Target, a DUF3284 domain-containing protein from Enterococcus cecorum: MKVTRTIPVTSDEFYDCIENEVMQHAQSKKIHSGLTYNILNKKSGINTTIHIIEYTRHQCYSFTFSSLSENITISYHTEETEDGLKIKMEQIIDGYETKKMNKIFKWFSDGVYLGRMTDTIFEMQKKIEKQRKVV

Starting nanobody, numbered sequentially along the chain: QVQLQESGGGSVQAGGSLRLSCVASGSTDSINFRDWYRQAPGKQRELVAGISSRGRANYGDFVKGRFTISRDNAKNTVYLQMDSLKPEDTAVYYCAAFNFAIAIGFTAYWGHGTQVTVSS

Computed backbone of the complex, before any changes:
Amino acid sequence: MKVTRTIPVTSDEFYDCIENEVMQHAQSKKIHSGLTYNILNKKSGINTTIHIIEYTRHQCYSFTFSSLSENITISYHTEETEDGLKIKMEQIIDGYETKKMNKIFKWFSDGVYLGRMTDTIFEMQKKIEKQRKVV
Amino acid sequence: QVQLQESGGGSVQAGGSLRLSCVASGSTDSINFRDWYRQAPGKQRELVAGISSRGRANYGDFVKGRFTISRDNAKNTVYLQMDSLKPEDTAVYYCAAFNFAIAIGFTAYWGHGTQVTVSS
Repeated sequence: MKVTRTIPVTSDEFYDCIENEVMQHAQSKKIHSGLTYNILNKKSGINTTIHIIEYTRHQCYSFTFSSLSENITISYHTEETEDGLKIKMEQIIDGYETKKMNKIFKWFSDGVYLGRMTDTIFEMQKKIEKQRKVV
Repeated sequence: QVQLQESGGGSVQAGGSLRLSCVASGSTDSINFRDWYRQAPGKQRELVAGISSRGRANYGDFVKGRFTISRDNAKNTVYLQMDSLKPEDTAVYYCAAFNFAIAIGFTAYWGHGTQVTVSS
């Protein structure tokens, strides 16, 4: 499932957000392909495992996240344009292992899910815009 | 950490109405979506309604205009107005909240559920 949007942010701003989020959890000074780490929910004791498939600053970020019974791959491919940063967001659900869990996302219908991906991109834009004003 | 608490469930006759409430507390600033799900005995949990942080509402096909989702941001509360209730709507209703972060994906939070019973 794919969504493409252009938002009025720079590539540096977008990739800085990614790096800040990863470094906040990964106890690593550098994001790179193959980096794997866990985020522990202290109340439930449940781990979410993050595996970074590909990271090329200003070009792409692809990762898999998994908890309990879901294993989802999200990919961003970006290109800076005169109108802003063009972001192609793709979600891939692991087809053999996630059939039962796909019922929840499939029940959202493709249209509902595409709308949620679009809303997520606009929330990224708002977050970056707030950071500009604080500086 | 987000905590969710449902209220407003109960018993009602067919054709009646109920209004469910879901209050969120904790670190709610990053919540992107607020949803209602339901689960009847022996059935899988299914989406009833959802609302985005921008206010865009979505409904399961079985709703057919009978339910309305809404939010009150000042109270961190999401409502489900259920009208023209049918016995088939009998289920435990759960609220859910989803946080999305660019680099780490989705985190889901679930309420404990509230029982809705619709009698013939």

All structures and binding outcomes here are predicted rather than measured.

## Mutant 1

Problem: Does D35Y in CDR1 improve on the template, the best design so far and initially the starting nanobody?

Solution: No, predicted binding regresses. Binder D35 forms a salt bridge with target R116, whereas tyrosine rests against target W107. Aromatic packing apparently cannot replace the charge pair.

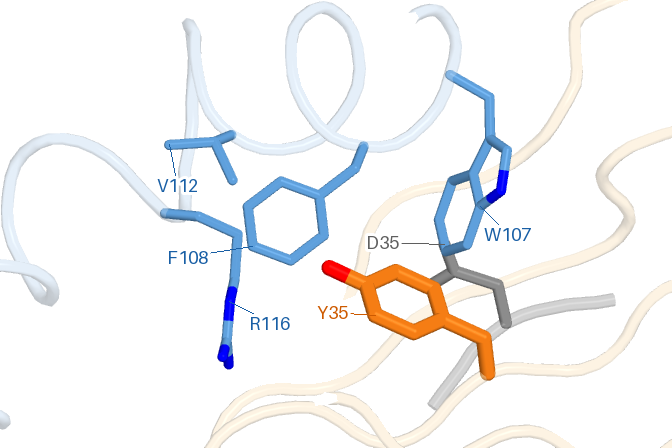
D35Y near target W107 and R116, with the old side chain gray, the new orange and target residues blue. The close-ups each come from a single predicted structure, whose polar contacts are dashed; some don't hold up in repeat predictions, and the text doesn't count them.

## Mutant 2

Problem: If F33E in CDR1 is the only change, does binding stay the same?

Solution: No, it is predicted to decrease. F33 lies against target R116 and D119. Glutamate pairs with the arginine but probably repels the aspartate, and the nanobody shifts.

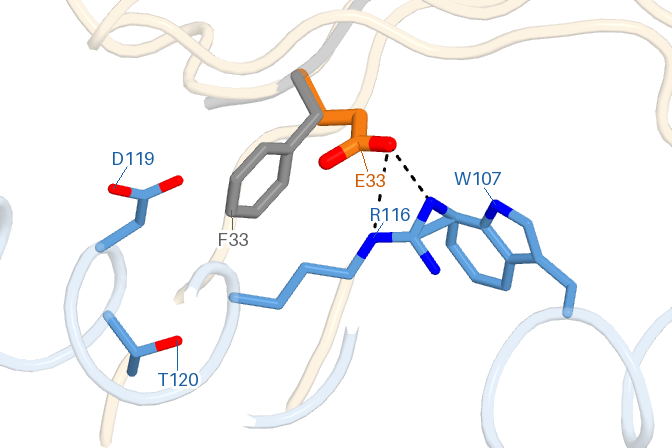
F33E near target R116 and D119.

## Mutant 3

Problem: Do F100Q, G105S and F106L in CDR3 favour or disfavour binding?

Solution: They strongly disfavour predicted binding, and no reliable complex emerges. In the template, F100 meets target T120 and M124, F106 meets target F65, and G105 only grazes the surface. Losing both rings may undermine hydrophobic packing.

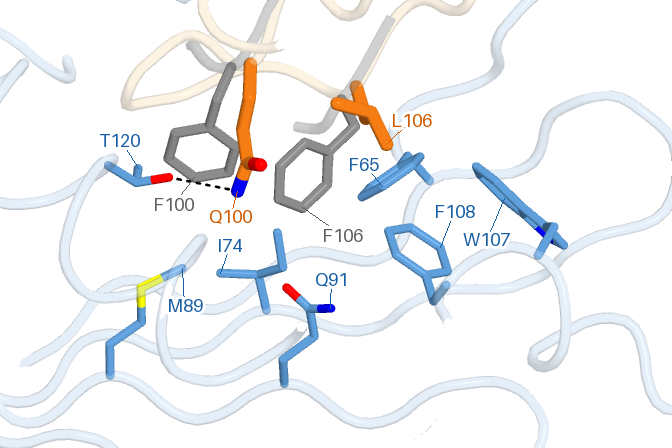
F100Q and F106L near target F65 and T120.

## Mutant 4

Problem: Are A101S, I104L and F106P in CDR3 an improvement?

Solution: No, predicted binding is about the same. S101 gains a hydrogen bond to target E21, L104 adds packing against target E21 and H25, and P106 retains target F65. However, binder I102 and A103 lose their backbone hydrogen bonds to target E21, perhaps cancelling the gains. The template stays.

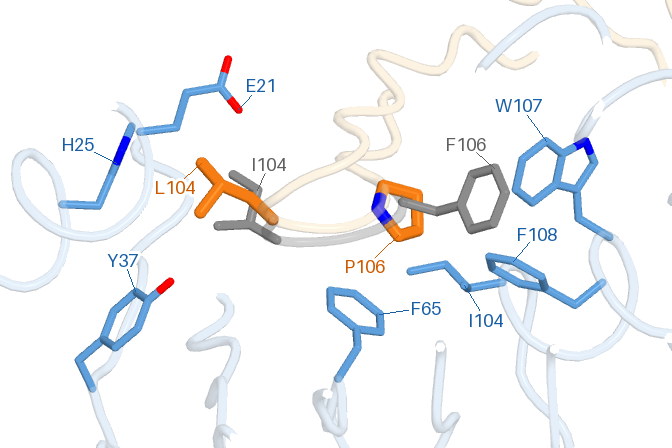
I104L and F106P near target E21, H25 and F65.

## Mutant 5

Problem: Does binding hold steady with D35W, R56K and F100V, one in each CDR?

Solution: No, predicted binding falls sharply, with no dependable docking. D35 and R56 normally form salt bridges with target R116 and D119, respectively. Lysine keeps its charge, but tryptophan is neutral, and valine probably fills less space beside target M124.

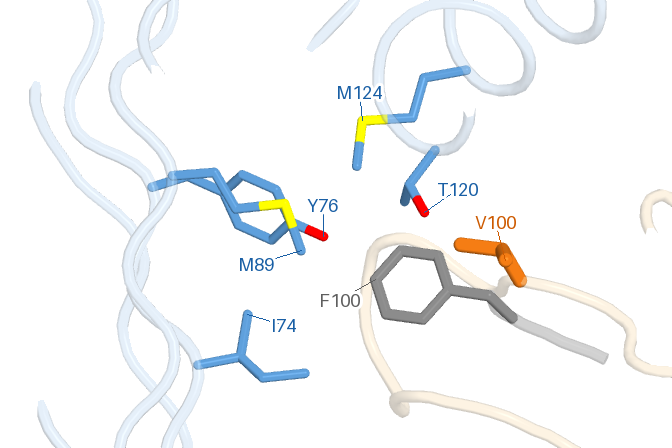
F100V near target T120 and M124.

## Mutant 6

Problem: Do N32Y (CDR1), R54W (CDR2) and I102Y (CDR3) help or hinder binding?

Solution: They greatly hinder predicted binding, leaving the nanobody's placement uncertain. N32 skims target E123, R54 leans on target F122, and I102 nestles among target F14, I18, Y76 and M124. Tyrosine may overfill that pocket, although the other mutations could contribute.

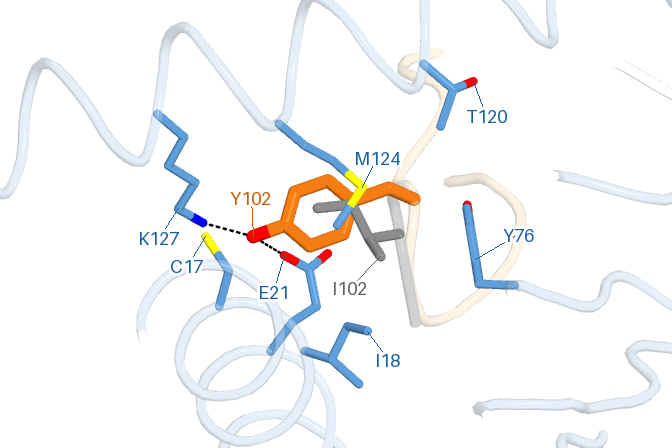
I102Y near target I18, Y76 and M124.

## Mutant 7

Problem: Do A101S and F106P improve binding without I104L?

Solution: No, predicted binding is neither clearly better nor worse, so the template stays. S101 again hydrogen-bonds to target E21 while two backbone bonds to it disappear, and P106 touches target F65 and F108. Comparison with mutant 4 suggests I104L matters little here.

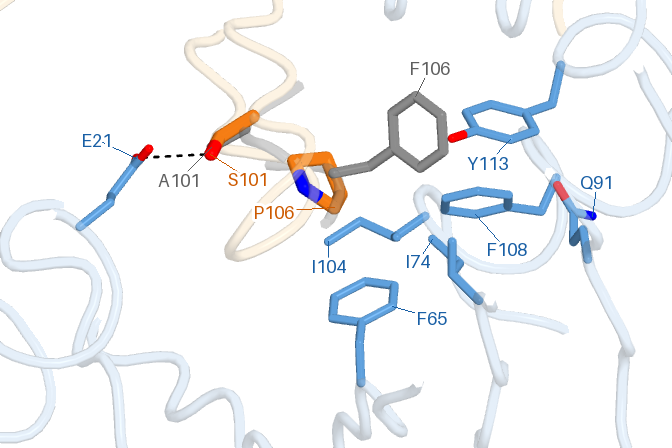
A101S and F106P near target E21, F65 and F108.

## Mutant 8

Problem: Is binding unchanged by F100L, I102K and I104P in CDR3?

Solution: No, it is predicted to drop steeply, with no convincing bound arrangement. Lysine would put a charge in I102's hydrophobic pocket, leucine offers target M124 less surface, and proline may distort the loop beside target I39.

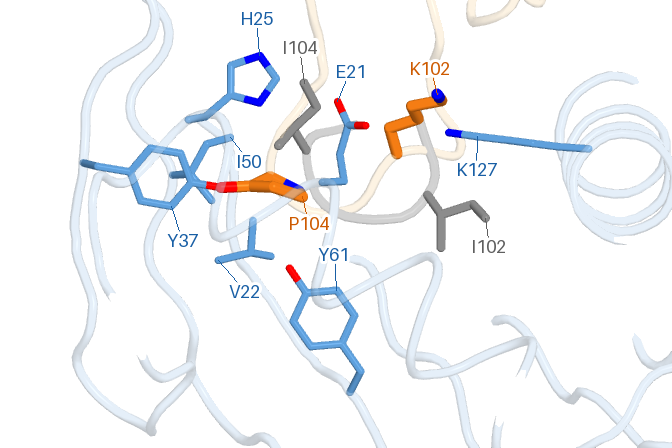
I102K and I104P near target E21, H25 and Y61.

## Mutant 9

Problem: Does A101R in CDR3 favour or disfavour binding?

Solution: It strongly favours predicted binding and enters the template. Alanine scarcely reaches target E21, whereas arginine lies against it. The nanobody shifts, bringing F100 onto target Y113 and R116. Greater reach and complementary charge may help, although no salt bridge to target E21 appears.

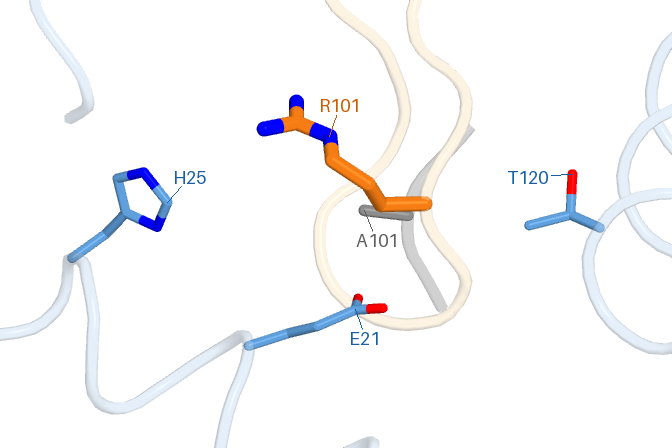
A101R near target E21 and H25.

## Mutant 10

Problem: Does T28I (CDR1) with R101S and I104V (CDR3) represent an improvement?

Solution: No, it is a predicted regression. Position 28 makes no lasting contact either way. Serine trades arginine's packing against target E21 for a hydrogen bond, and valine loses target V22 and H25. Both shorter side chains plausibly fit less well.

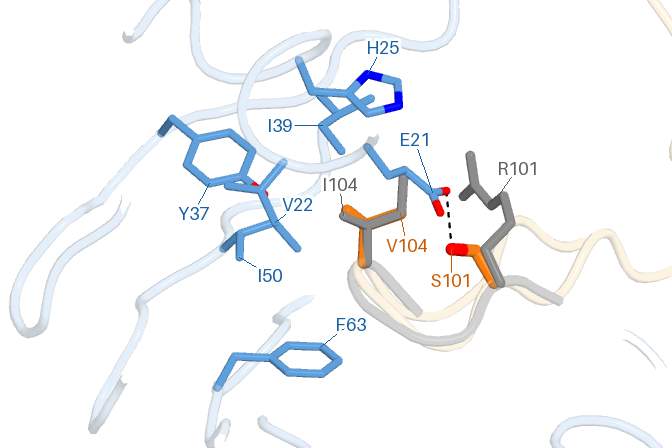
R101S and I104V near target E21, V22 and H25.

## Mutant 11

Problem: With only R54S in CDR2, does binding remain the same?

Solution: No, modelled binding decreases. Arginine rests on target F122, while serine makes no stable contact, suggesting that this position needs reach.

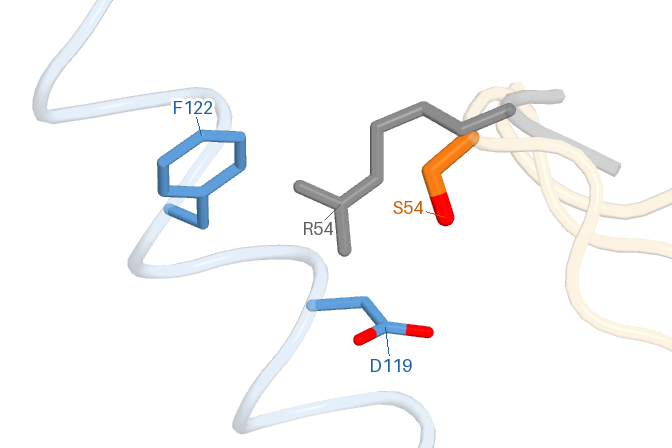
R54S near target D119 and F122.

## Mutant 12

Problem: Are I104L, G105T and F106A in CDR3 favourable or unfavourable?

Solution: They are unfavourable for predicted binding. L104 exchanges target E21 and V22 for Y37, and T105 gains target F65. Alanine loses F106's contacts with target F65, F108 and Y113, which may outweigh those gains.

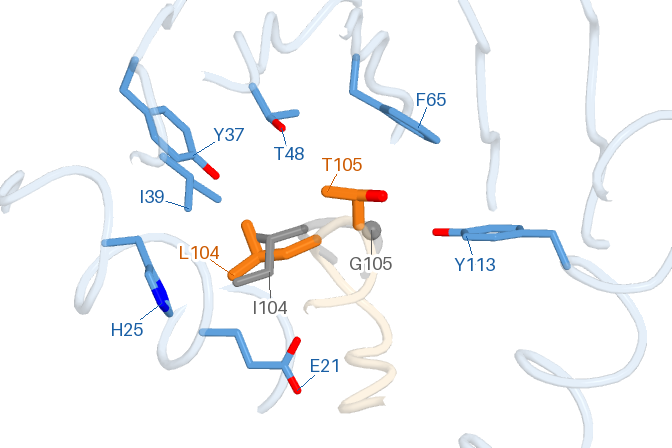
I104L and G105T near target Y37, I39 and F65.

## Mutant 13

Problem: Do N32I (CDR1) and I104Q (CDR3) improve binding?

Solution: Yes, predicted binding improves, and both join the template. I32 settles against target T120 and E123, which asparagine only brushed. Q104 retains target I39 and adds hydrogen bonds to target Y37 and the backbone of target E21. Either better packing or these polar bonds could be responsible.

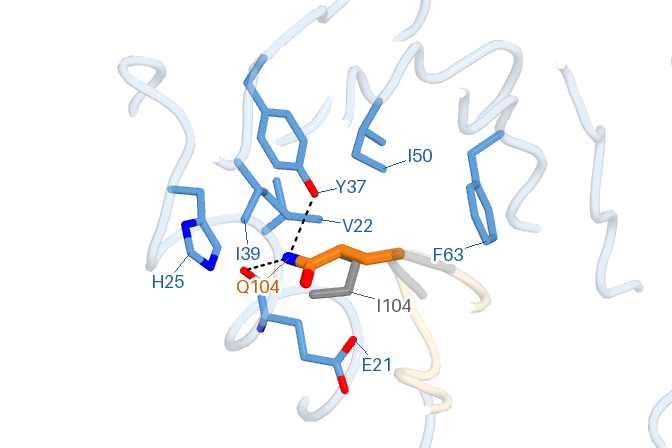
I104Q near target E21, Y37 and I39.

## Mutant 14

Problem: Do F98N, F100G and G105S in CDR3 leave binding unchanged?

Solution: No, predicted binding declines severely, with no trustworthy complex. Binder F98 normally covers target I104 and F105, and F100 covers target T120 and M124. Removing both rings probably strips away hydrophobic support, while the effect of G105S is unclear.

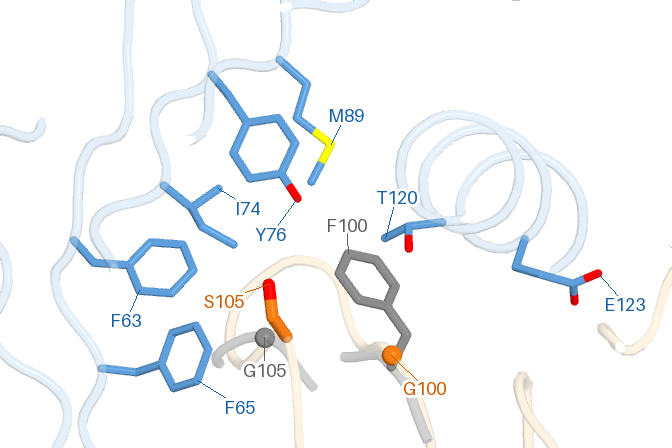
F100G and G105S near target F63, F65 and T120.

## Mutant 15

Problem: Do F33D (CDR1) and F106V (CDR3) favour or disfavour binding?

Solution: They strongly disfavour computed binding. D33 replaces packing against target R116 with a salt bridge, valine loses target I74 and F105, and binder S52 loses its hydrogen bond to target D119. As with F33E, an acid seems a poor substitute for the ring, although F106V may share the blame.

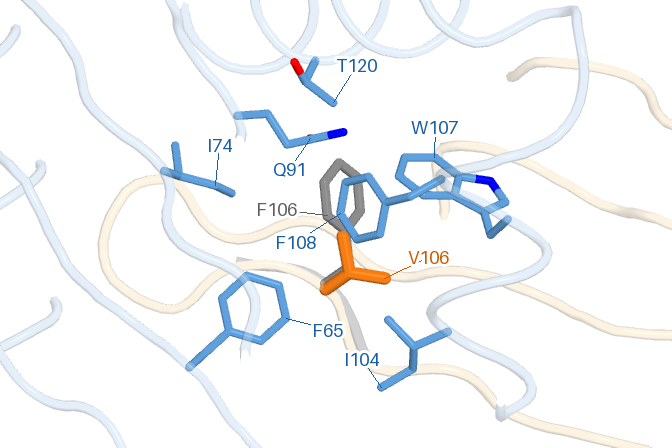
F106V near target F65, I74 and W107.

## Mutant 16

Problem: Is N58D (CDR2) with N99E and G105P (CDR3) an improvement?

Solution: Yes, predicted binding improves, and the template takes all three. D58 keeps target V112 and adds a salt bridge to target R116. P105 presses against target I50 and F65, where glycine offered little. Position 99 makes no steady contact before or after, so the other two are likelier contributors.

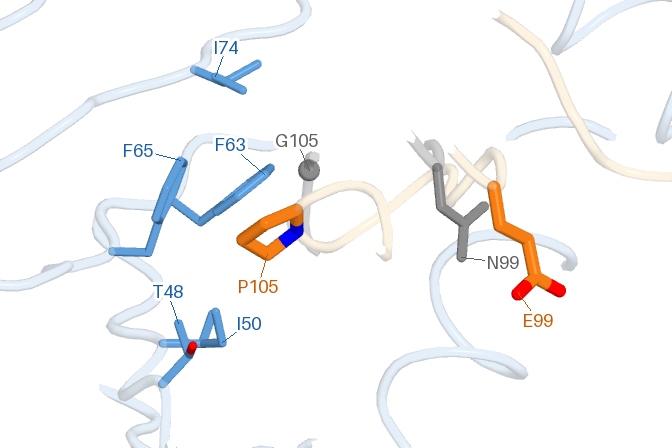
G105P and N99E, with target I50, F63 and F65.

## Mutant 17

Problem: If D35N in CDR1 is the only difference, does binding stay the same?

Solution: No, it is expected to decrease. Asparagine loses the salt bridge to target R116 and merely grazes target Y113. Since it is about the size of aspartate, charge appears to be what matters.

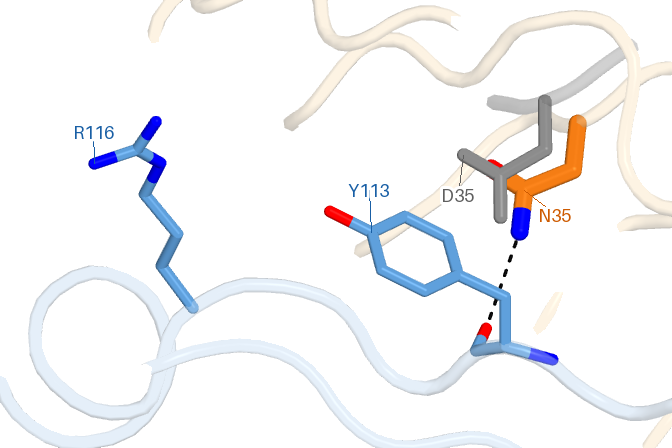
D35N near target Y113 and R116.

## What the predictions favour

The best design carries N32I, N58D, N99E, A101R, I104Q and G105P, and is predicted to bind far better than the start: QVQLQESGGGSVQAGGSLRLSCVASGSTDSIIFRDWYRQAPGKQRELVAGISSRGRADYGDFVKGRFTISRDNAKNTVYLQMDSLKPEDTAVYYCAAFEFRIAQPFTAYWGHGTQVTVSS

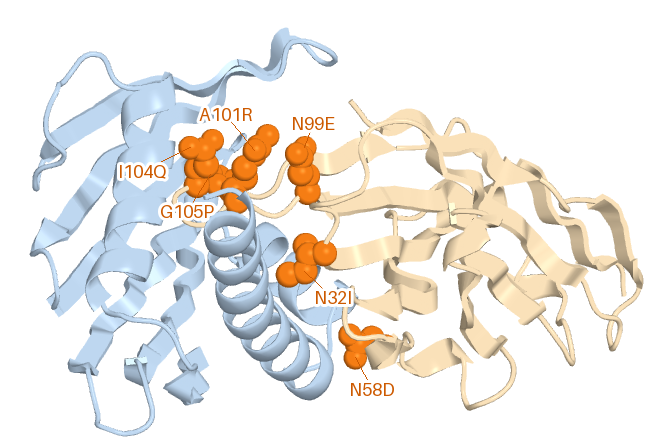
The final complex, with the target pale blue, the binder pale orange and mutated side chains as orange spheres.

In CDR3, the predictions favour aromatic F100 and aliphatic I102 against the hydrophobic surface around target M124, with a long arginine at 101 beside target E21. Hydrogen-bonding Q104 and compact P105 also appear suitable, though only A101R shows a gain in isolation. Along the target helix bearing R116 and D119, they favour binder acids at 35 and probably 58, hydrophobic packing at 33 and probably 32, and a long side chain at 54.

They argue against neutralising D35, making position 33 acidic or shortening R54. Combinations that remove F100, or put bulk or charge at 102, are among those predicted to fare worst.